The target is a DUF1801 domain-containing protein from Mycoplasmatota, and the sequence used here may be one domain of a longer chain. The binder is a 64-residue minibinder built from three helices.

Target sequence: MSVIEPVVTKKHAAGTTPWRYPHHFPGKDHMMEKPTTLSAFAETLSEQGKAYFAELQALLHEADPDVCGTLFVHQPYYYSPRYETVKFHQRPSVMLTFFKDHVNVFAPGNIKYEPLLSDYRFTAKHTMQIDFDQPLHKELLVSLFKDSLHPKAA

Starting binder sequence: MSFSYVLLQILEDILDISPDKLAKVFKEEVKKIMAAIKSGKNEEEVLKEIKDLLDKAFEIAKEE

The two are predicted to dock like this:
Amino acid sequence: MSVIEPVVTKKHAAGTTPWRYPHHFPGKDHMMEKPTTLSAFAETLSEQGKAYFAELQALLHEADPDVCGTLFVHQPYYYSPRYETVKFHQRPSVMLTFFKDHVNVFAPGNIKYEPLLSDYRFTAKHTMQIDFDQPLHKELLVSLFKDSLHPKAA
Amino acid sequence: MSFSYVLLQILEDILDISPDKLAKVFKEEVKKIMAAIKSGKNEEEVLKEIKDLLDKAFEIAKEE
Repeated sequence: MSVIEPVVTKKHAAGTTPWRYPHHFPGKDHMMEKPTTLSAFAETLSEQGKAYFAELQALLHEADPDVCGTLFVHQPYYYSPRYETVKFHQRPSVMLTFFKDHVNVFAPGNIKYEPLLSDYRFTAKHTMQIDFDQPLHKELLVSLFKDSLHPKAA
Repeated sequence: MSFSYVLLQILEDILDISPDKLAKVFKEEVKKIMAAIKSGKNEEEVLKEIKDLLDKAFEIAKEE
């Protein structure tokens, strides 16, 4: 039961003192949409983006059923709870950044798996780029995510 | 010392996701951040600078 159910236990309970929303929303066009949760982030994506996001998250959970997901700079960011006591910027992690027609995957495992995933594009710095017309190589990606979330298995 | 592979990777690769003319500006900002990391500056302040840079870069790459 303790898997990554995003069981947010510490929400501002109902008794939270109401924030001073001293104003109704400004006369702007309603928010530029900075999502604060993975669910809100998903709502910003096209239908293709949502499908890839859902599948990639499922692969991350398969790689580690306890994986923690959050947003970093408004983009999905994942790490193993075994590193919760490590400073956030030092944790082994996987980061996804979504664009109109592809997703970038930042992960330490990219270098090892690049030769096996050669139909994907990789930048000179080994960022994996998956276009939204390519199939996901699920078994290889799960292995890549395992190595990325738990480097060295050590 | 101290910043994860992913953060360093994205900092070095940010120029591939930015429009060409803006890459020069981001390149200098990335150099300053990498130097601050190397010198052992306050990591929380450096992390804030990284977040600010990435926020600008992602917004530009998303729209133009």

The site is a mostly hydrophobic surface with polar and charged residues around it. Target strands supply F72, Q75, Y77, M95, T97, F106, T123 and T127, while a helix supplies F88, H89 and Q90. Loops add K34, V73, H74, F99, A107 and K125.

The binder meets this surface with the loop at its start and with helices 1 and 3. In the starting design, the loop residue S4 pairs backbone to backbone with target H89. On helix 1, V6 and I10 lie against M95 and F106, Q9 hydrogen-bonds near K125 and H126, and E12 and D13 face K125. On helix 3, L47, K51, L54 and F58 cover F72, V73 and their neighbors.

Every structure and every change in binding described here is a computational model's prediction; none has been observed in an experiment. Each trial is compared with the reference, meaning the best design so far.

## Trial 1: L7M

The mutation is L7M, near the start of helix 1. In the reference, L7 rests against target F72 and H89.

Predicted affinity is higher by a plain margin, and L7M joins the reference. M7 keeps both contacts and adds Y77 and F88. Elsewhere, binder E43 now lies against H89 and L54 reaches F72, while V6 loses M95. The likely reason is that methionine, a long and flexible hydrophobic side chain, covers more of this aromatic patch.

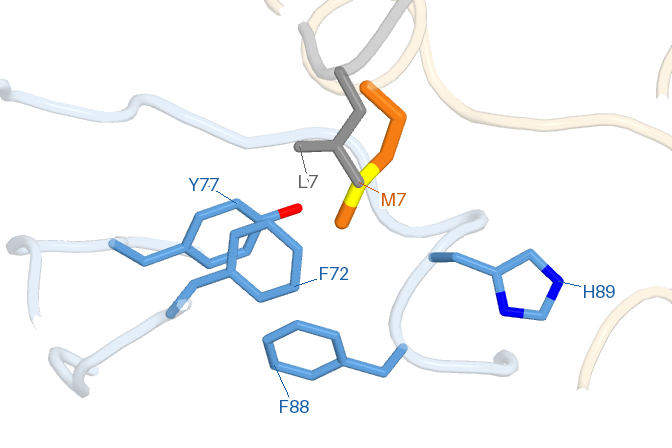
L7M with target residues F72, Y77, F88 and H89; the old side chain is gray, the new one orange and the target blue. Dashes in these pictures mark polar contacts in a single prediction; only those that persist from model to model count as bonds in the text.

## Trial 2: S4D

The mutation is S4D, in the loop before helix 1. S4 pairs with H89 backbone to backbone, its side chain also hydrogen-bonds to the H89 backbone, and it sits against Q90.

The variant is predicted to bind far worse, so the reference stands. The model does not place D4 with confidence, so no new contacts can be read from it. Aspartate is larger than serine and carries a negative charge, and either property may be unwelcome here.

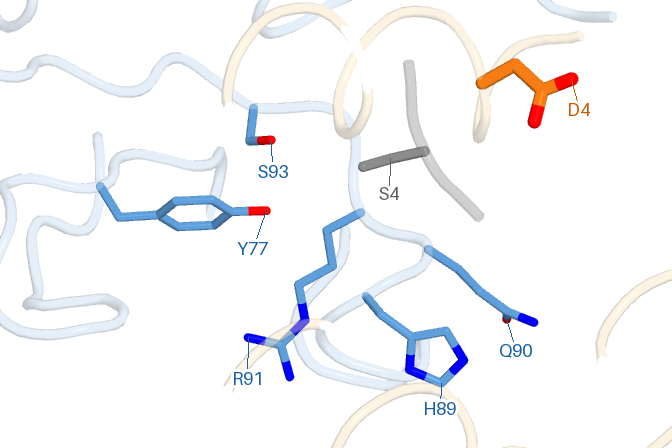
S4D laid onto the earlier design's pose, near target residues Y77, H89, Q90, R91 and S93.

## Trial 3: L47F and A61I

Two mutations come together on helix 3, L47F and A61I. L47 covers F72 and H89 on the target, while A61 has no steady contact in the reference.

The pair comes out far ahead in the prediction, and both mutations are carried forward. F47 keeps F72 and H89 and adds F88, while I61 now meets F99. The one listed loss is the contact between binder F58 and target M95. Both new side chains are larger and hydrophobic, which probably suits these aromatic neighbors, but the trial cannot divide the gain between them.

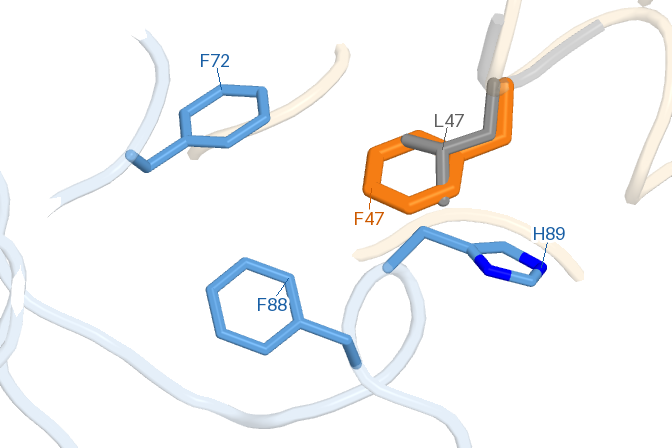
L47F beside target residues F72, F88 and H89.

## Trial 4: V6F and D55V

The mutations are V6F on helix 1 and D55V on helix 3. V6 sits against F106. D55 forms a salt bridge with K34, hydrogen-bonds to H74 and touches V73.

Predicted affinity falls sharply, and neither mutation is kept. F6 reaches S93, F106, A107 and P108, yet neighboring Y5 loses A107 and P108, and M7 loses Y77. V55 still touches V73 and H74 but gives up the salt bridge. S2, D13 and D16 each pick up a contact, which evidently does not compensate. One reading is that the bulkier phenylalanine takes space that Y5 had used, though D55V may share the blame.

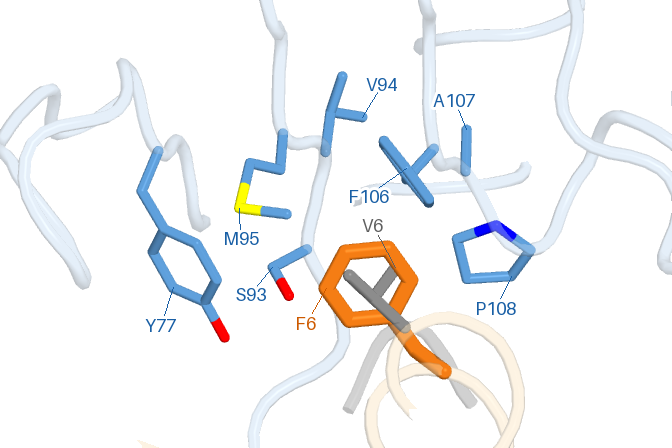
V6F near target residues Y77, S93, V94, M95, F106, A107 and P108.

## Trial 5: I17A and D55F

This trial joins I17A, late in helix 1, with D55F on helix 3. I17 makes only light contact with F99, N104, F106, T123 and Q129. D55 has the same K34, V73 and H74 contacts as before.

The double variant underperforms in silico by a large margin, and the reference is unchanged. A17 has no steady target contact. F55 stays against V73 and H74 without the salt bridge to K34. F58 regains M95, while D13 no longer lies against K125. Alanine offers less hydrophobic surface than isoleucine, which may contribute, but the two mutations cannot be separated.

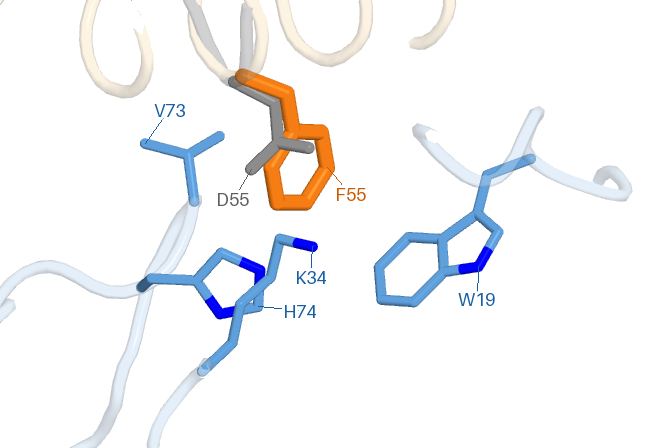
D55F near target residues W19, K34, V73 and H74.

## Trial 6: L54I and D55L

Two adjacent helix 3 residues change, L54I and D55L. L54 covers F72 and V73, and D55 holds K34 and H74 while touching V73.

The pair is predicted to bind worse, though not drastically so, and the reference remains as it was. I54 keeps both of its target neighbors. L55 rests on V73 and H74 but loses the salt bridge, and F58 loses Q75. Replacing a charged residue with a hydrophobic one removes the partner for K34, a possible cost, but this trial does not show which mutation matters more.

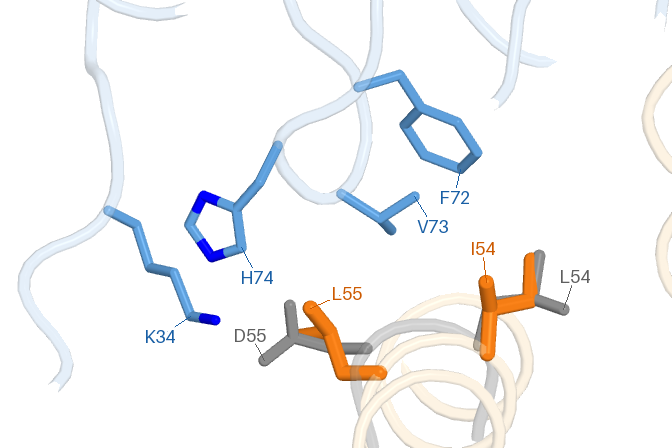
L54I and D55L near target residues K34, F72, V73 and H74.

## Trial 7: E43D and F47M

The mutations are E43D and F47M, both on helix 3. E43 hydrogen-bonds to H89 and Q90, and F47 covers F72, F88 and H89.

Predicted affinity is lower by a plain margin, and both mutations are dropped. D43 keeps H89 but loses Q90, as might be expected of a shorter acidic side chain. M47 keeps F72 and H89 but loses F88. The salt bridge between binder D55 and target K34 also disappears. Methionine lacks the aromatic ring of phenylalanine, which may matter beside F72 and F88, although E43D could account for part of the drop.

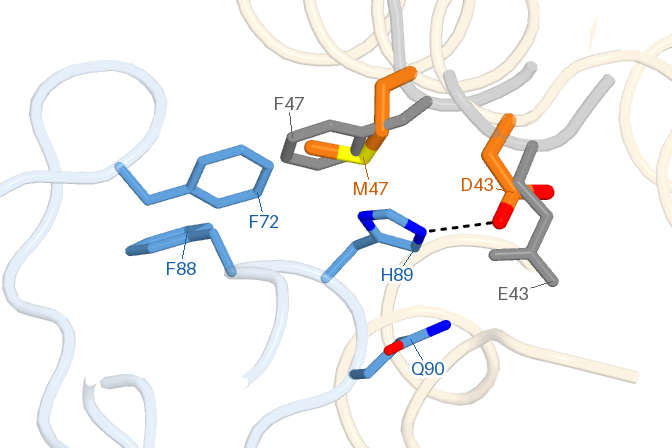
E43D and F47M near target residues F72, F88, H89 and Q90.

## Trial 8: M7I and D55Q

Here M7I on helix 1 is paired with D55Q on helix 3. M7 sits against F72, Y77 and H89. D55 again bridges to K34, hydrogen-bonds to H74 and touches V73.

In the prediction the variant is about level with the reference, which therefore stays in place. I7 keeps all three of its target neighbors, and V6 regains M95. Q55 still touches V73 and H74 but has no charge with which to hold K34. Isoleucine is hydrophobic like methionine, which probably explains why it serves at position 7.

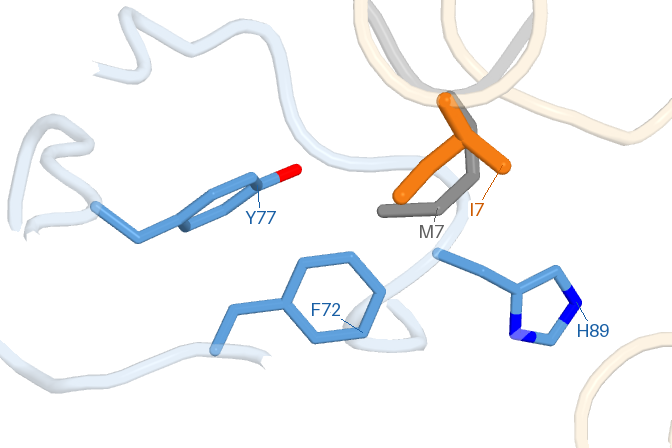
M7I near target residues F72, Y77 and H89.

## Trial 9: Q9M

The single mutation is Q9M on helix 1. The Q9 side chain hydrogen-bonds to the backbone of A107, K125 and H126, and it also lies against F106.

Predicted affinity drops by a large margin, and Q9 is retained. M9 is left with one listed contact, a hydrogen bond from its own backbone to K125. Y5 loses A107 and I111, and M7 loses Y77. The likely reason is chemical: methionine's side chain is a poor substitute for the amide of glutamine where hydrogen bonds are needed.

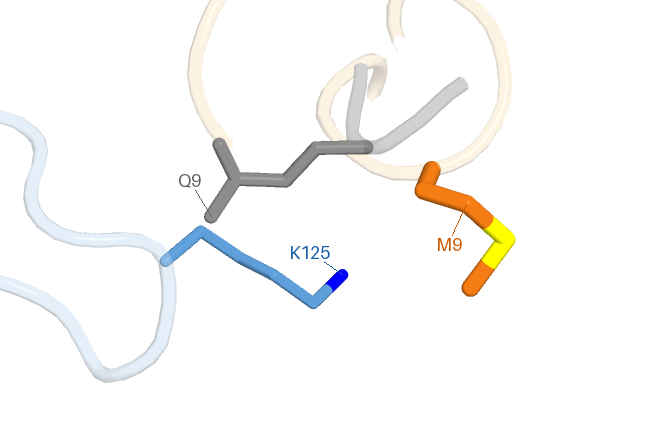
Q9M near target K125, with the old binder laid onto the new pose.

## Trial 10: V25E

The mutation is V25E on helix 2. V25 has no steady contact with the target.

Predicted affinity is essentially unchanged, so the reference is kept. E25 has no steady target contact either. A change of charge here probably matters little because no target residue is near enough to respond to it.

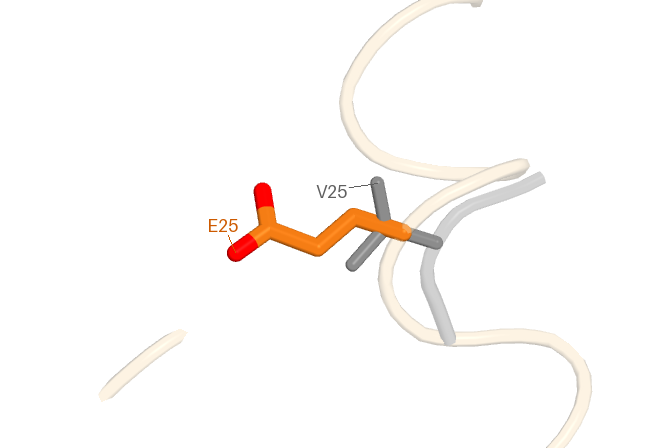
V25E on helix 2, where no target residue is close enough to be drawn.

## Trial 11: K51E

The mutation is K51E on helix 3, which swaps a positive charge for a negative one. K51 rests against F72.

The two designs come out about even in the prediction, and K51 stays. E51 keeps the contact with F72. Neither side chain has a listed charged partner on the target, which may be why reversing the charge has little effect.

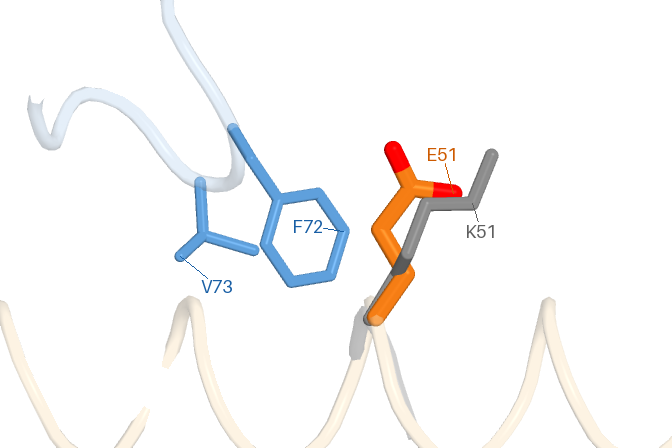
K51E near target residues F72 and V73.

## Trial 12: M7N and F58L

The mutations are M7N on helix 1 and F58L on helix 3. M7 covers F72, Y77 and H89, and F58 covers V73, Q75 and T97.

The variant comes out far behind in the prediction, and the reference does not change. N7 still touches F72 and H89 and gains a hydrogen bond to Y77. L58 keeps only V73. Around them, S4 loses its side-chain hydrogen bond to the H89 backbone, Y5 loses I111 and Q9 loses the A107 backbone, while K62 gains a hydrogen bond to the F98 backbone. Asparagine is polar and leucine is smaller than phenylalanine, so both changes probably weaken hydrophobic cover, in shares that remain unknown.

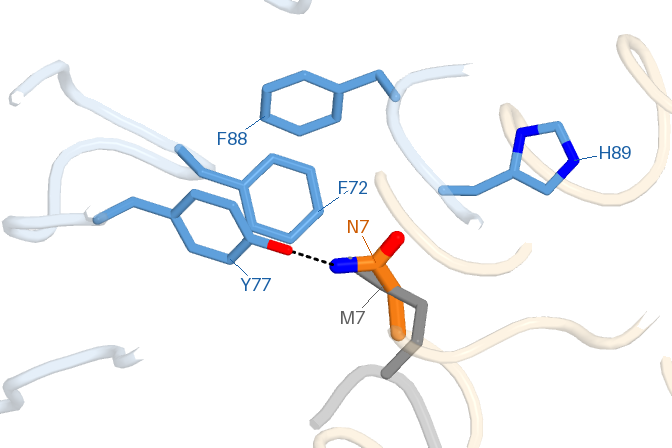
M7N near target residues F72, Y77, F88 and H89.

## Trial 13: E12V and D13K

Two neighboring acids on helix 1 change, E12V and D13K. E12 lies against K125. D13 hydrogen-bonds to T123 and T127 and touches K125.

The pair is predicted to bind far worse, and both acids are retained. The model does not place either new side chain with confidence, so there are no contacts to interpret. Together the mutations remove two negative charges and add a positive one close to the positively charged K125, a plausible cause of the loss.

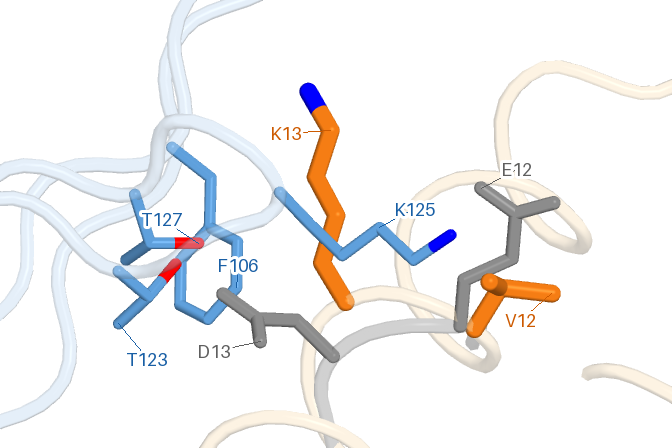
E12V and D13K near target residues F106, T123, K125 and T127.

## Trial 14: S4D

The mutation S4D returns, now on a reference that carries M7, F47 and I61. S4 has the same contacts as in trial 2: H89 through both backbone and side chain, and Q90 alongside.

It again underperforms in silico by a large margin, and S4 stays. This time D4 is placed. It keeps the backbone pairing with H89 and touches Q90 and R91, but it loses the side-chain hydrogen bond to the H89 backbone. Q9 also loses the A107 backbone, while F58 regains M95. The lost S4 bond may contribute, though the contacts alone do not account for so large a drop.

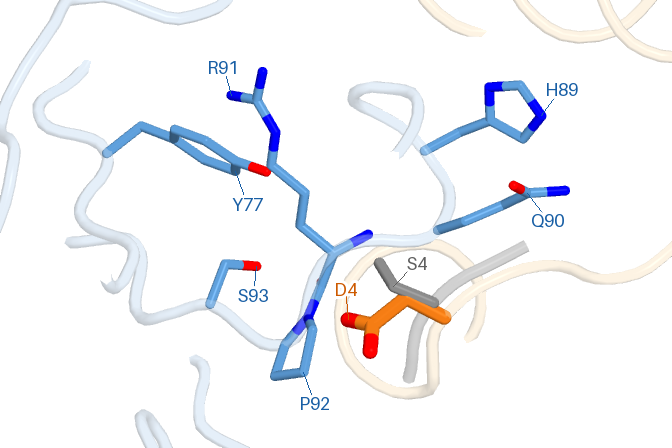
S4D near target residues Y77, H89, Q90, R91, P92 and S93.

## Trial 15: D55E

The mutation is D55E, tried alone. D55 bridges to K34, hydrogen-bonds to H74 and touches V73.

Predicted affinity barely moves, and the reference stands. E55 keeps only V73, even though it carries the same charge as aspartate. The contacts with K34 and H74 therefore seem to contribute little to the predicted affinity.

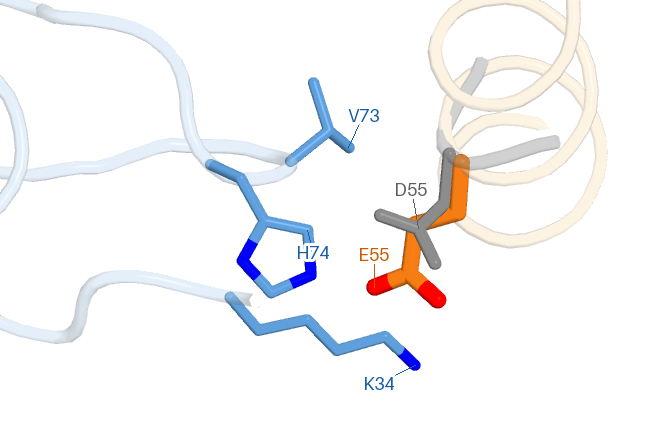
D55E near target residues K34, V73 and H74.

## Trial 16: E12D

The mutation is E12D, also alone. E12 lies against K125.

The variant performs on a par with the reference in silico, so E12 remains. D12 stays against K125, with a salt bridge and a backbone hydrogen bond to it. Both residues are acidic, which is probably why either one suits a lysine neighbor.

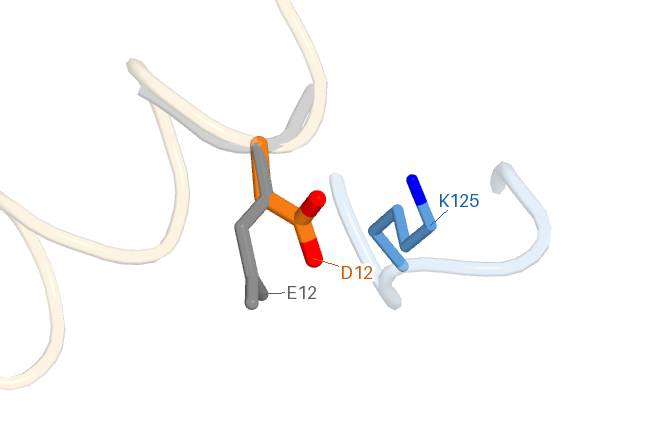
E12D near target residue K125.

## Trial 17: L54I

The mutation is L54I without any partner. L54 covers F72 and V73.

Predicted affinity is plainly lower, and L54 is kept. I54 touches V73 but not F72. In trial 6, isoleucine kept F72 and the variant still fell behind, so that contact cannot be the whole explanation. Leucine and isoleucine are equally hydrophobic in broad terms, which leaves side-chain shape as a possible cause.

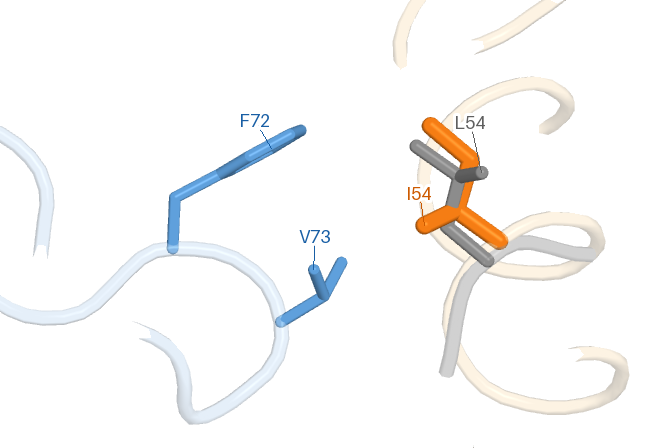
L54I near target residues F72 and V73.

## The best design and what this target wants

The best design overall is the one reached in trial 3. It is the starting sequence with L7M, L47F and A61I, and it is predicted to bind far better than the start.

Best binder sequence: MSFSYVMLQILEDILDISPDKLAKVFKEEVKKIMAAIKSGKNEEEVFKEIKDLLDKAFEIIKEE

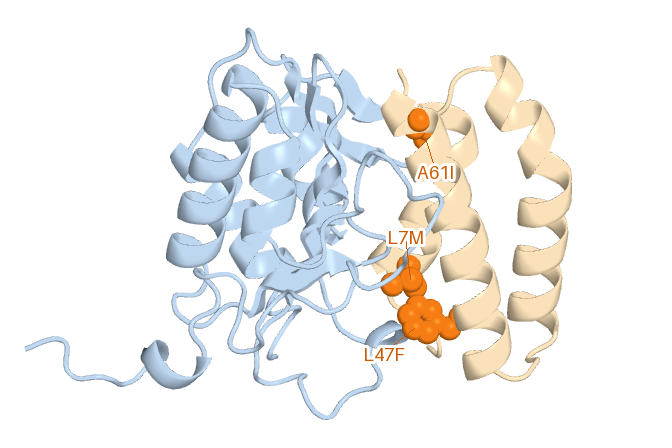
The whole complex, with the target in pale blue, the binder in pale orange and the side chains that differ from the start as orange spheres.

The predictions favor a binder that covers the target's aromatic patch with hydrophobic side chains and meets its polar rim with well-chosen polar ones. Position 7 wants a hydrophobic residue against F72, Y77 and H89. Methionine is predicted to beat leucine, isoleucine looks about as good, and asparagine appears in a much weaker pair. At position 47, phenylalanine looks best against F72, F88 and H89, although it was never tested alone. Isoleucine at position 61, facing F99, arrived with it and shares that doubt. Leucine at position 54 is favored over isoleucine, a preference supported by a single mutation.

The polar positions are just as demanding. Position 9 wants glutamine, whose side chain hydrogen-bonds to the target backbone at A107, K125 and H126. Position 4 wants a small, neutral serine beside H89, since aspartate is predicted to be far worse on two different references. Near K125, position 12 accepts either acid, and keeping D13 is prudent because its only replacement, lysine, came with E12V in a much weaker design.

Some positions are more forgiving. D55 can become glutamate at little predicted cost, and probably glutamine, so its salt bridge with K34 is not essential. Hydrophobic residues there appeared only in losing pairs, so their own effect is unclear. K51 tolerates a reversed charge, and V25 lies away from the interface, which leaves both open to change for other reasons.

The predictions advise against a polar residue in the aromatic patch, a hydrophobic one in place of Q9, and loss of the acids facing K125. Extra bulk at V6, or less of it at I17 and F58, is also a risk, but those mutations were tested only in pairs and deserve trials of their own.